# Side-chain changes in a minibinder against a RusA family endonuclease

The target is a RusA family crossover junction endodeoxyribonuclease from Candidatus Aminicenantes bacterium.

Target sequence: MRMIHLILPNSIRSKKNSRRLVPMPSQKQSNMMYHWKKIGWKPCYIQSRPSAAYDTWEKEARKAIMRQKPEGFKIFTQSVAIKVLAYYKGARPDLSGVMESVGDCLEKFVYFDDRQIEKWDGDSRVIHDLTNPRTEIWVDTYNQR

Starting binder sequence: MSREEQIQIFKKALAQYQKFLAIFQSELKNGTSIDVVQDKKSVRQLKEGIVAIKKKLAELYAQ

The two are predicted to dock like this:
């Protein structure tokens, strides 16, 4: 059993701040135009898009993850359990948004797919901290007892 | 998990590793790295990960 503790800089940012109807990229439009001609309507879809604040936070978070990985760390291939303490400055984030952002920023760097997350520790929470905003994360193999 | 799902997972991982390799290499070259020793270790880890991901993708494509 192995555990990794990570400290991500800055107040955590939510992915879910941007939703919009987006034109399909050129290549996707070509593929969908073939289908559209067959069924008679123009392709368009709603795409959830991360905010610029989230993209900035995620980049710095993933850099910090790489800096904090122990020598010889191997990505978790089994189920994991995660504890998170989000020390926020400013507006209080909701815990479900924190969990989404943490799960996404760890993906590919700590485990392969967020479906590996079997449990969020019940002590996970948001905490106000004006002086040292950060996100502390513990990832460990899930123990199914 | 299907072969096609695995291919997509590893292709996305490859893109992310290549992106962060370039970020760390640029910061080391430009003198903007906040921890040169650790960032050099991160570069090595990312390079090793890219090799492993490419090997896995080649195996999946050959199936």
């Amino acid at each position: 059993m192995r555990m990794i503790h990570l400290i991500l800089p800055n107040s955590i940012r939510s992915k879910k701040n941007s939703r919009r109807l987006v034109p399909m990229p050129s290549q996707k439009q070509s593929n969908m135009m073939y289908h559209w001609k067959k069924i008679g309507w123009k392709p368009c879809y709603i795409q959830s898009r991360p905010s610029a604040a989230y993209d900035t936070w995620e980049k710095e978070a993933r850099k910090a993850i790489m800096r904090q990985k122990p020598e010889g760390f191997k990505i978790f291939t089994q189920s994991v359990a995660i504890k998170v303490l989000a020390y926020y400055k400013g507006a209080r984030p909701d815990l479900s948004g924190v969990m989404e952002s943490v799960g996404d920023c760890l993906e590919k760097f700590v485990y392969f797919d967020d479906r590996q997350i079997e449990k969020w520790d019940g002590d996970s929470r948001v905490i106000h901290d004006l002086t040292n905003p950060r996100t502390e994360i513990w990832v460990d193999t899930y123990n199914q007892r | 998990m299907s072969r096609e799902e695995q291919i997509q997972i590893f292709k996305k991982a490859l893109a992310q590793y290549q992106k962060f390799l370039a970020i760390f290499q640029s910061e080391l070259k430009n003198g903007t790295s906040i921890d040169v020793v650790q960032d050099k270790k991160s570069v090595r880890q990312l390079k090793e990960g890219i090799v492993a991901i490419k090997k896995k993708l080649a195996e999946l494509y050959a199936q």

All structures and binding effects described here are computed, and confirming them would take experiments.

## 1. I23V+D39T

Q: What does I23V+D39T do, shortening one side chain on each binder helix?

A: It is predicted to impair binding severely. In the starting design, the first baseline, binder Ile23 rests against target Lys59 and Lys63, while binder Asp39 forms a salt bridge with target Arg67. Valine offers less packing surface and threonine has no charge. The variant cannot be placed reliably, and either change could be responsible.

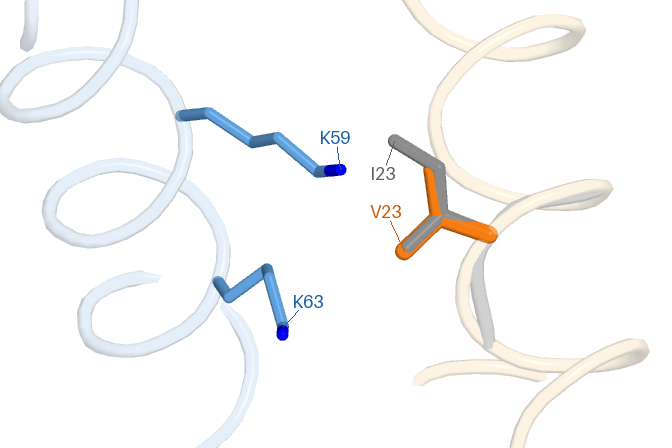
I23V is overlaid on the earlier pose, with the old side chain gray, the new one orange, and target Lys59 and Lys63 blue. Dashes in these pictures mark polar contacts in a single prediction; the text counts only contacts that most of the models share.

## 2. L46F

Q: How does L46F, an aromatic change on the binder's second helix, fare?

A: This variant is expected to be a much weaker binder. Binder Leu46 lies against target Met66, but with phenylalanine no dependable binding position emerges. Both side chains are hydrophobic, so the ring's size or shape is the likely problem.

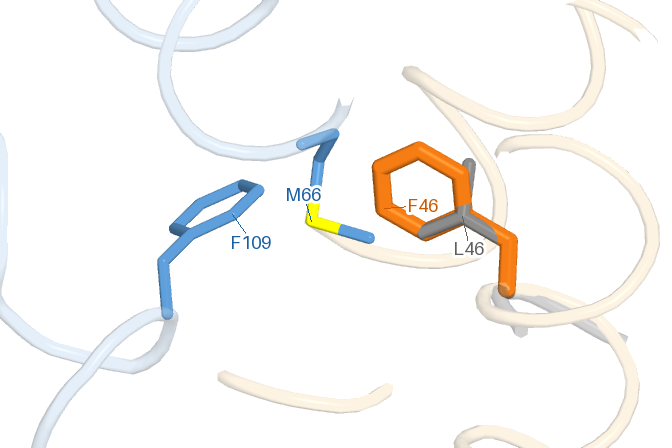
L46F is shown beside target Met66 and Phe109.

## 3. K41H

Q: What follows from K41H on the second helix?

A: The change is expected to hurt. Binder Lys41 only grazes target Glu71, and histidine keeps no lasting contact, although binder Asp35 and Gln38 gain packing on target Ala53 and Ser51, respectively. Lysine's reach or charge may matter, but so faint a contact explains little.

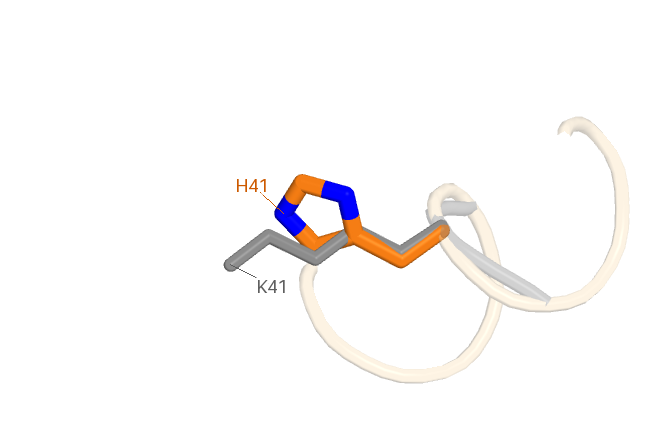
K41H is shown with the old binder overlaid on the new pose and no target residue near enough to draw.

## 4. Q45M

Q: What happens when Q45M replaces an amide with a thioether on the second helix?

A: The change is predicted to improve binding and enters the baseline. Binder Gln45 hydrogen bonds to the backbone of target Pro70, whereas Met45 packs against target Lys69. The binder shifts, and its Lys41 gains hydrogen bonds to the backbone of target Arg67 and Lys69. Flexible methionine probably suits the hydrocarbon stem of the target lysine, though the benefit may also come from the new bonds.

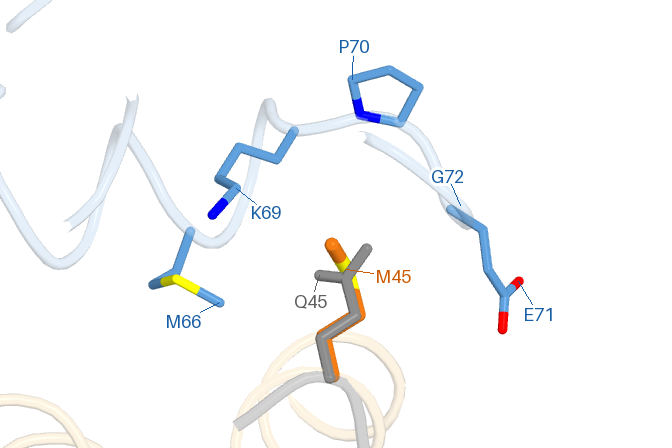
Q45M appears with target Met66, Lys69, Pro70, Glu71 and Gly72.

## 5. Q8K+S42N

Q: How does Q8K+S42N compare with the baseline carrying Q45M?

A: It is far inferior by the score. Binder Gln8, on the first helix, has no regular partner. Binder Ser42, on the second, nestles against target Met66 and hydrogen bonds to its backbone. The variant's placement is unreliable, perhaps because asparagine is too large for that close approach, but the two changes are not separated.

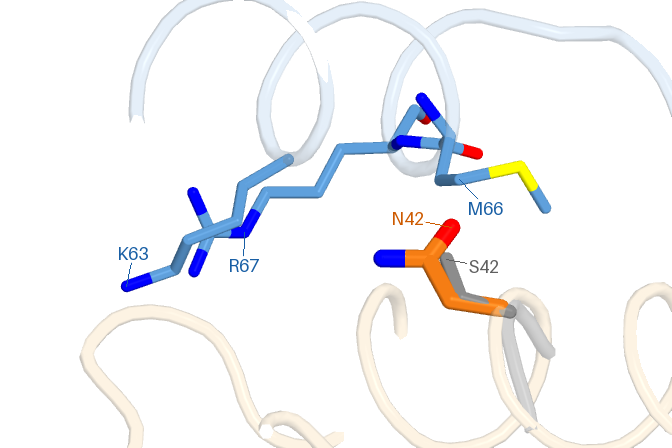
S42N is superimposed on the earlier pose near target Lys63, Met66 and Arg67.

## 6. L46W

Q: What does L46W do on the second helix?

A: It is expected to hurt badly. The baseline seats binder Leu46 on target Met66, while tryptophan leaves no convincing arrangement of the complex. Together with L46F, this suggests a space that fits leucine but cannot take an aromatic ring.

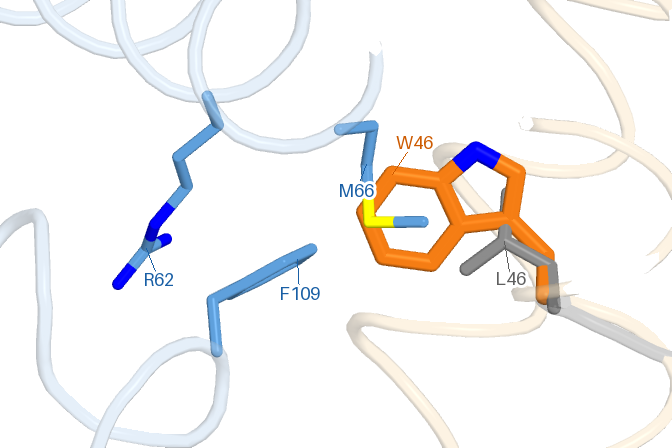
L46W is laid over the earlier pose with target Arg62, Met66 and Phe109.

## 7. F20Y

Q: What is the effect of F20Y, which adds a hydroxyl on the first helix?

A: A weaker binder is expected. Binder Phe20 sits among target Lys59, Arg62, Lys63 and Phe109. With tyrosine the binder shifts, and the ring meets target Tyr45 and Ile46 instead. Binder Ala13 also loses its packing on target Lys108, and binder Glu27 its salt bridge to target Arg67. The original site may have no room or partner for a hydroxyl.

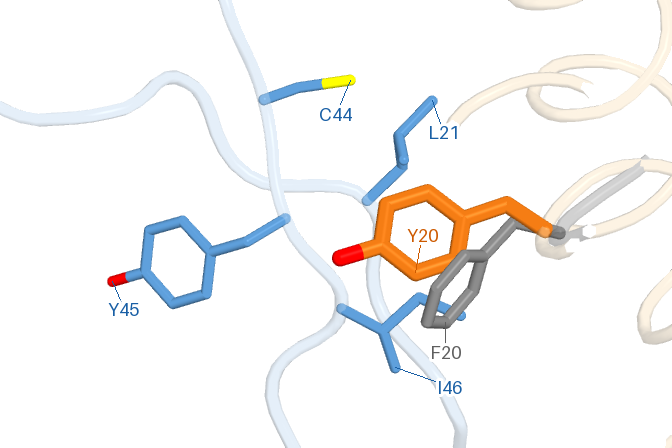
F20Y is shown near target Leu21, Cys44, Tyr45 and Ile46, with the old binder overlaid on the new pose.

## 8. D39E

Q: How does D39E, a longer acid on the second helix, compare?

A: It is predicted to impair binding greatly. Binder Asp39 pairs with target Arg67, and although glutamate keeps the charge, the variant has no trustworthy pose. The salt bridge may depend on aspartate's shorter reach.

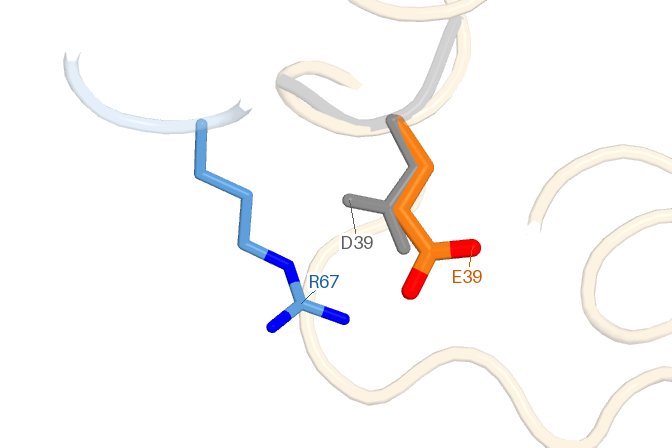
D39E is placed on the earlier pose beside target Arg67.

## 9. Q16T

Q: What comes of Q16T on the first helix?

A: The variant is expected to be a stronger binder and becomes the baseline. Binder Gln16 hydrogen bonds to target Arg62 and touches target Phe109. Threonine gives up that bond but packs against target Lys108 as well as Phe109, and binder Tyr17 gains packing on the same lysine. Close packing seems to be worth more here than the hydrogen bond.

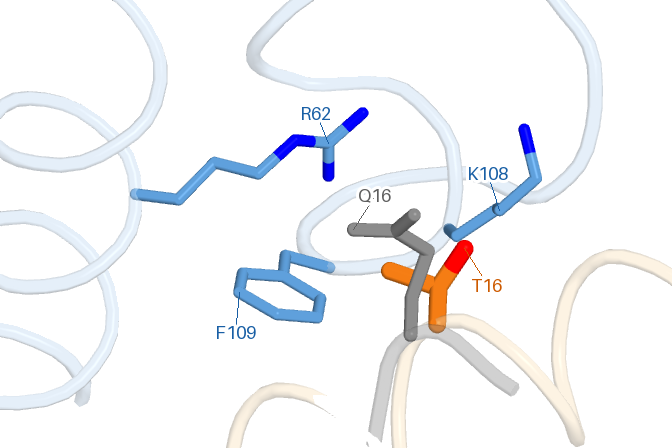
Q16T appears among target Arg62, Lys108 and Phe109.

## 10. E27D+K41W

Q: With Q16T+Q45M in place, what does E27D+K41W do?

A: The pair is expected to hurt greatly. In the baseline, Glu27 on the binder's first helix forms salt bridges with target Lys63 and Arg67, and binder Lys41 bonds to the backbone of target Arg67 and Lys69. The variant docks differently, with its Asp27 paired to target Arg19 and its Trp41 lacking a steady partner. Losing either set of polar contacts could explain this.

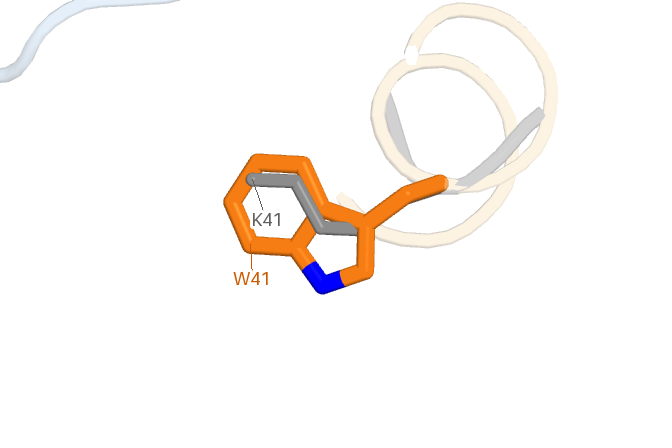
K41W is shown with the old binder laid over the new pose and no target residue within drawing range.

## 11. F24W

Q: How does F24W, a larger ring on the first helix, fare?

A: By the score, it is far inferior. Binder Phe24 lies against target Lys63 and Met66, whose side chains offer nonpolar surface. With tryptophan the binder cannot be positioned with confidence, which suggests that the site has little spare room.

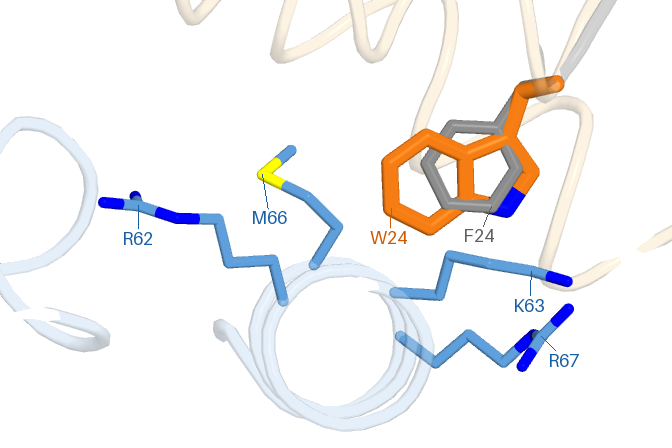
F24W is overlaid on the earlier pose with target Arg62, Lys63, Met66 and Arg67.

## 12. M1D

Q: What does M1D do at the binder's N-terminus?

A: It is predicted to impair binding sharply. Binder Met1 only brushes target Arg115. The variant adopts another pose, in which its Asp1 packs against and hydrogen bonds to target His35. The marginal original contact does not explain so large an effect.

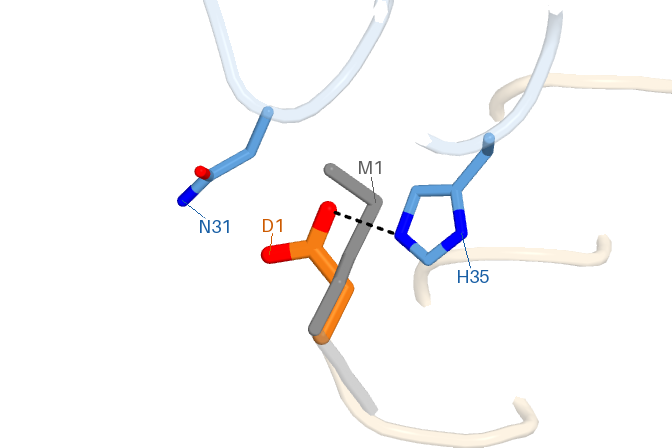
M1D is shown near target Asn31 and His35, with the old binder superimposed on the new pose.

## 13. K12D+A13Q

Q: What results from K12D+A13Q, at neighboring positions on the first helix?

A: Predicted binding is about the same, and the baseline is kept. Binder position 12 just skims target Lys108 with either charge. Binder Gln13 retains alanine's packing on that lysine, adds a hydrogen bond to its backbone and reaches target Phe112. Binder Tyr17, however, loses packing on target Lys108 and Phe109, so gains and losses may cancel.

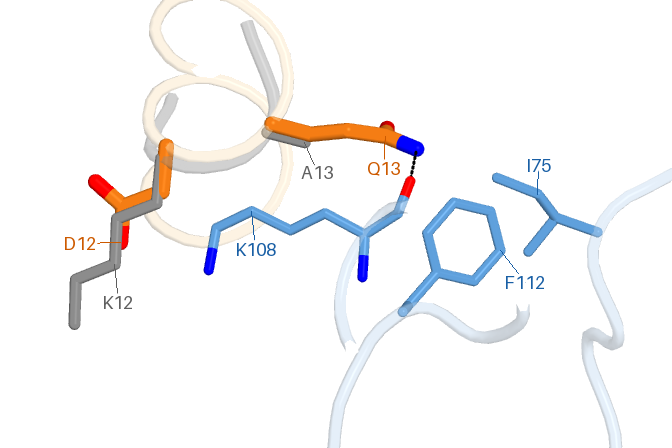
K12D+A13Q appears with target Ile75, Lys108 and Phe112.

## 14. F24Y

Q: What happens with F24Y on the first helix?

A: A much weaker binder is expected. Binder Phe24 covers target Lys63 and Met66, and adding a hydroxyl leaves no credible pose. As with F24W, extra bulk or a polar group on the ring may be hard to accommodate.

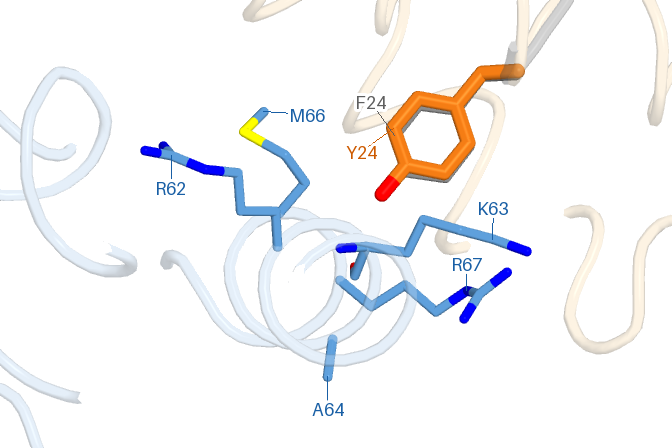
F24Y is set on the earlier pose among target Arg62, Lys63, Ala64, Met66 and Arg67.

## 15. F20W

Q: How does F20W, one helical turn earlier, compare with the baseline?

A: It is expected to hurt severely. Binder Phe20 fits between target Phe109 and the long side chains of target Lys59, Arg62 and Lys63, whereas the tryptophan variant has no reliable placement. Alongside F20Y, this points to a site shaped for a plain phenyl ring.

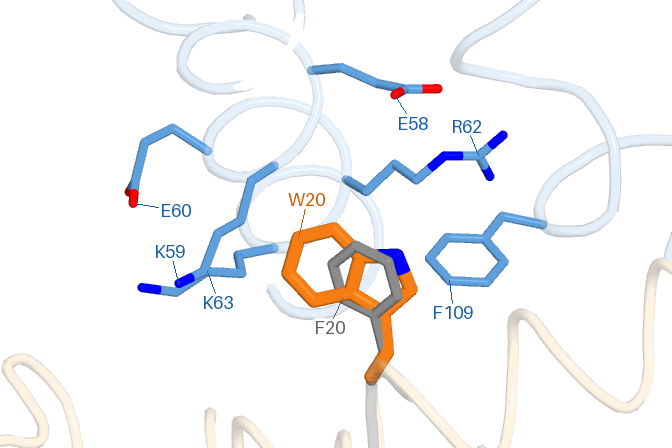
F20W is overlaid on the earlier pose, with target residues including Lys59, Arg62, Lys63 and Phe109.

## 16. E5F

Q: What does E5F do near the start of the first helix?

A: It is roughly level by the score and is not carried forward. Binder Glu5 forms a salt bridge with target Arg115, and phenylalanine packs against the same residue. Arginine can partner both acids and aromatic rings, so one interaction may substitute for the other.

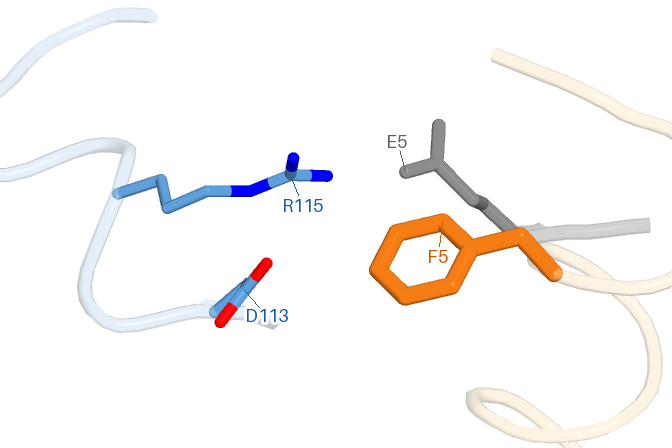
E5F is shown beside target Asp113 and Arg115.

## 17. I23H+M45K

Q: What is the effect of I23H+M45K, which puts a polar side chain on each helix?

A: The pair is predicted to impair binding heavily. In the baseline, binder Ile23 contacts target Lys59 and Lys63, and binder Met45 contacts target Lys69. The variant sits differently, with its His23 on target Arg19 and its Lys45 on target Leu21. Lost nonpolar packing or repulsion between lysines could contribute, but neither change is tested alone.

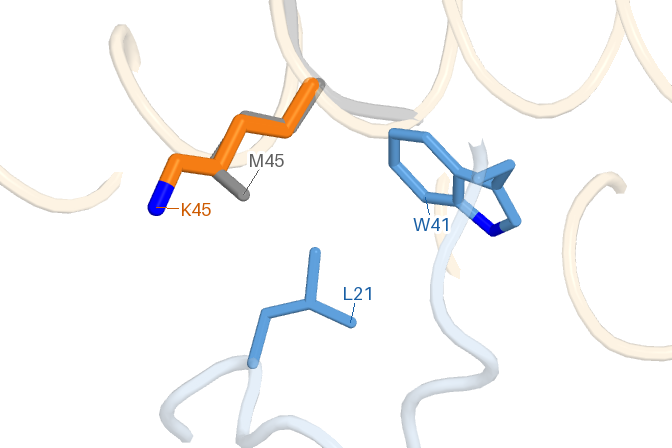
M45K is shown near target Leu21 and Trp41, with the old binder overlaid on the new pose.

## 18. D39S

Q: How does D39S on the second helix fare?

A: This variant is far inferior by the score. Serine cannot reproduce the salt bridge from binder Asp39 to target Arg67, and no well-defined complex emerges. Taken with D39E, and consistent with the variant containing D39T, this suggests that both charge and length matter.

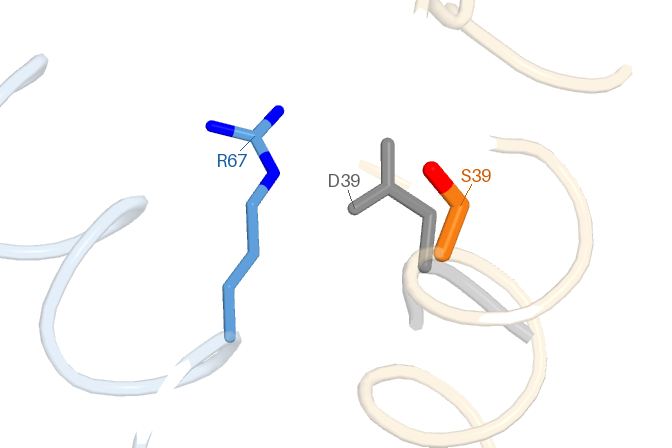
D39S is superimposed on the earlier pose next to target Arg67.

## 19. T16W+Q38K

Q: What does T16W+Q38K do, with one change on each helix?

A: It is expected to help, and both changes join the baseline. Binder Thr16 contacts target Lys108 and Phe109, while Trp16 spans target Arg62 and Lys108, plausibly because a broad ring suits long, positively charged side chains. Binder Lys38 rests on target Arg67, as glutamine does. Binder Lys41 gains a hydrogen bond to the backbone of target Met66, and binder Tyr17 loses packing on target Lys108. Neither change can be credited alone.

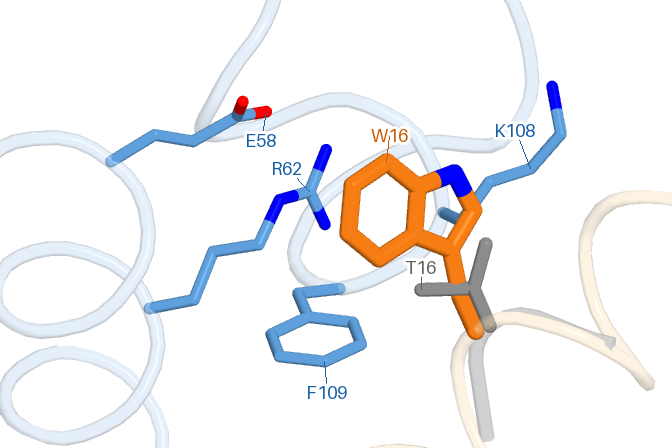
T16W appears with target Glu58, Arg62, Lys108 and Phe109.

## What this target wants from a binder

The best design overall carries Q16W+Q38K+Q45M and is expected to be a much stronger binder than the start.

Final sequence: MSREEQIQIFKKALAWYQKFLAIFQSELKNGTSIDVVKDKKSVRMLKEGIVAIKKKLAELYAQ

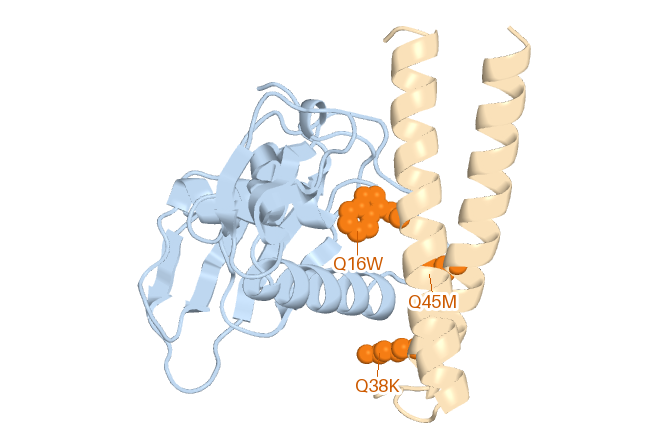
The whole final complex shows the target in pale blue, the binder in pale orange, and the side chains of Q16W+Q38K+Q45M as orange spheres.

The predictions favor a closely fitted nonpolar core against the target helix running through Lys59, Arg62, Lys63 and Met66, along with nearby Phe109. On the binder, this means phenylalanine at 20 and 24, leucine at 46, and probably isoleucine at 23. Binder Phe10, Ala13 and Tyr17 extend the interface over target Lys108, Phe109 and Phe112.

Around that core, the favored polar residues are binder Asp39, paired with target Arg67, and binder Lys41, which reaches the target backbone. Binder Glu27 and Ser42 also look worth keeping, though the evidence comes from paired changes.

The predicted gains involve packing on the target's long basic side chains, through methionine at binder position 45 and threonine or tryptophan at 16, the latter tested only with binder Lys38. Binder positions 5, 12 and 13 tolerate the changes tried without benefiting.

The predictions argue against larger or hydroxylated rings at binder positions 20 and 24, aromatics at 46, a longer or neutral side chain at 39, histidine at 41 and, for unclear reasons, aspartate at the N-terminus.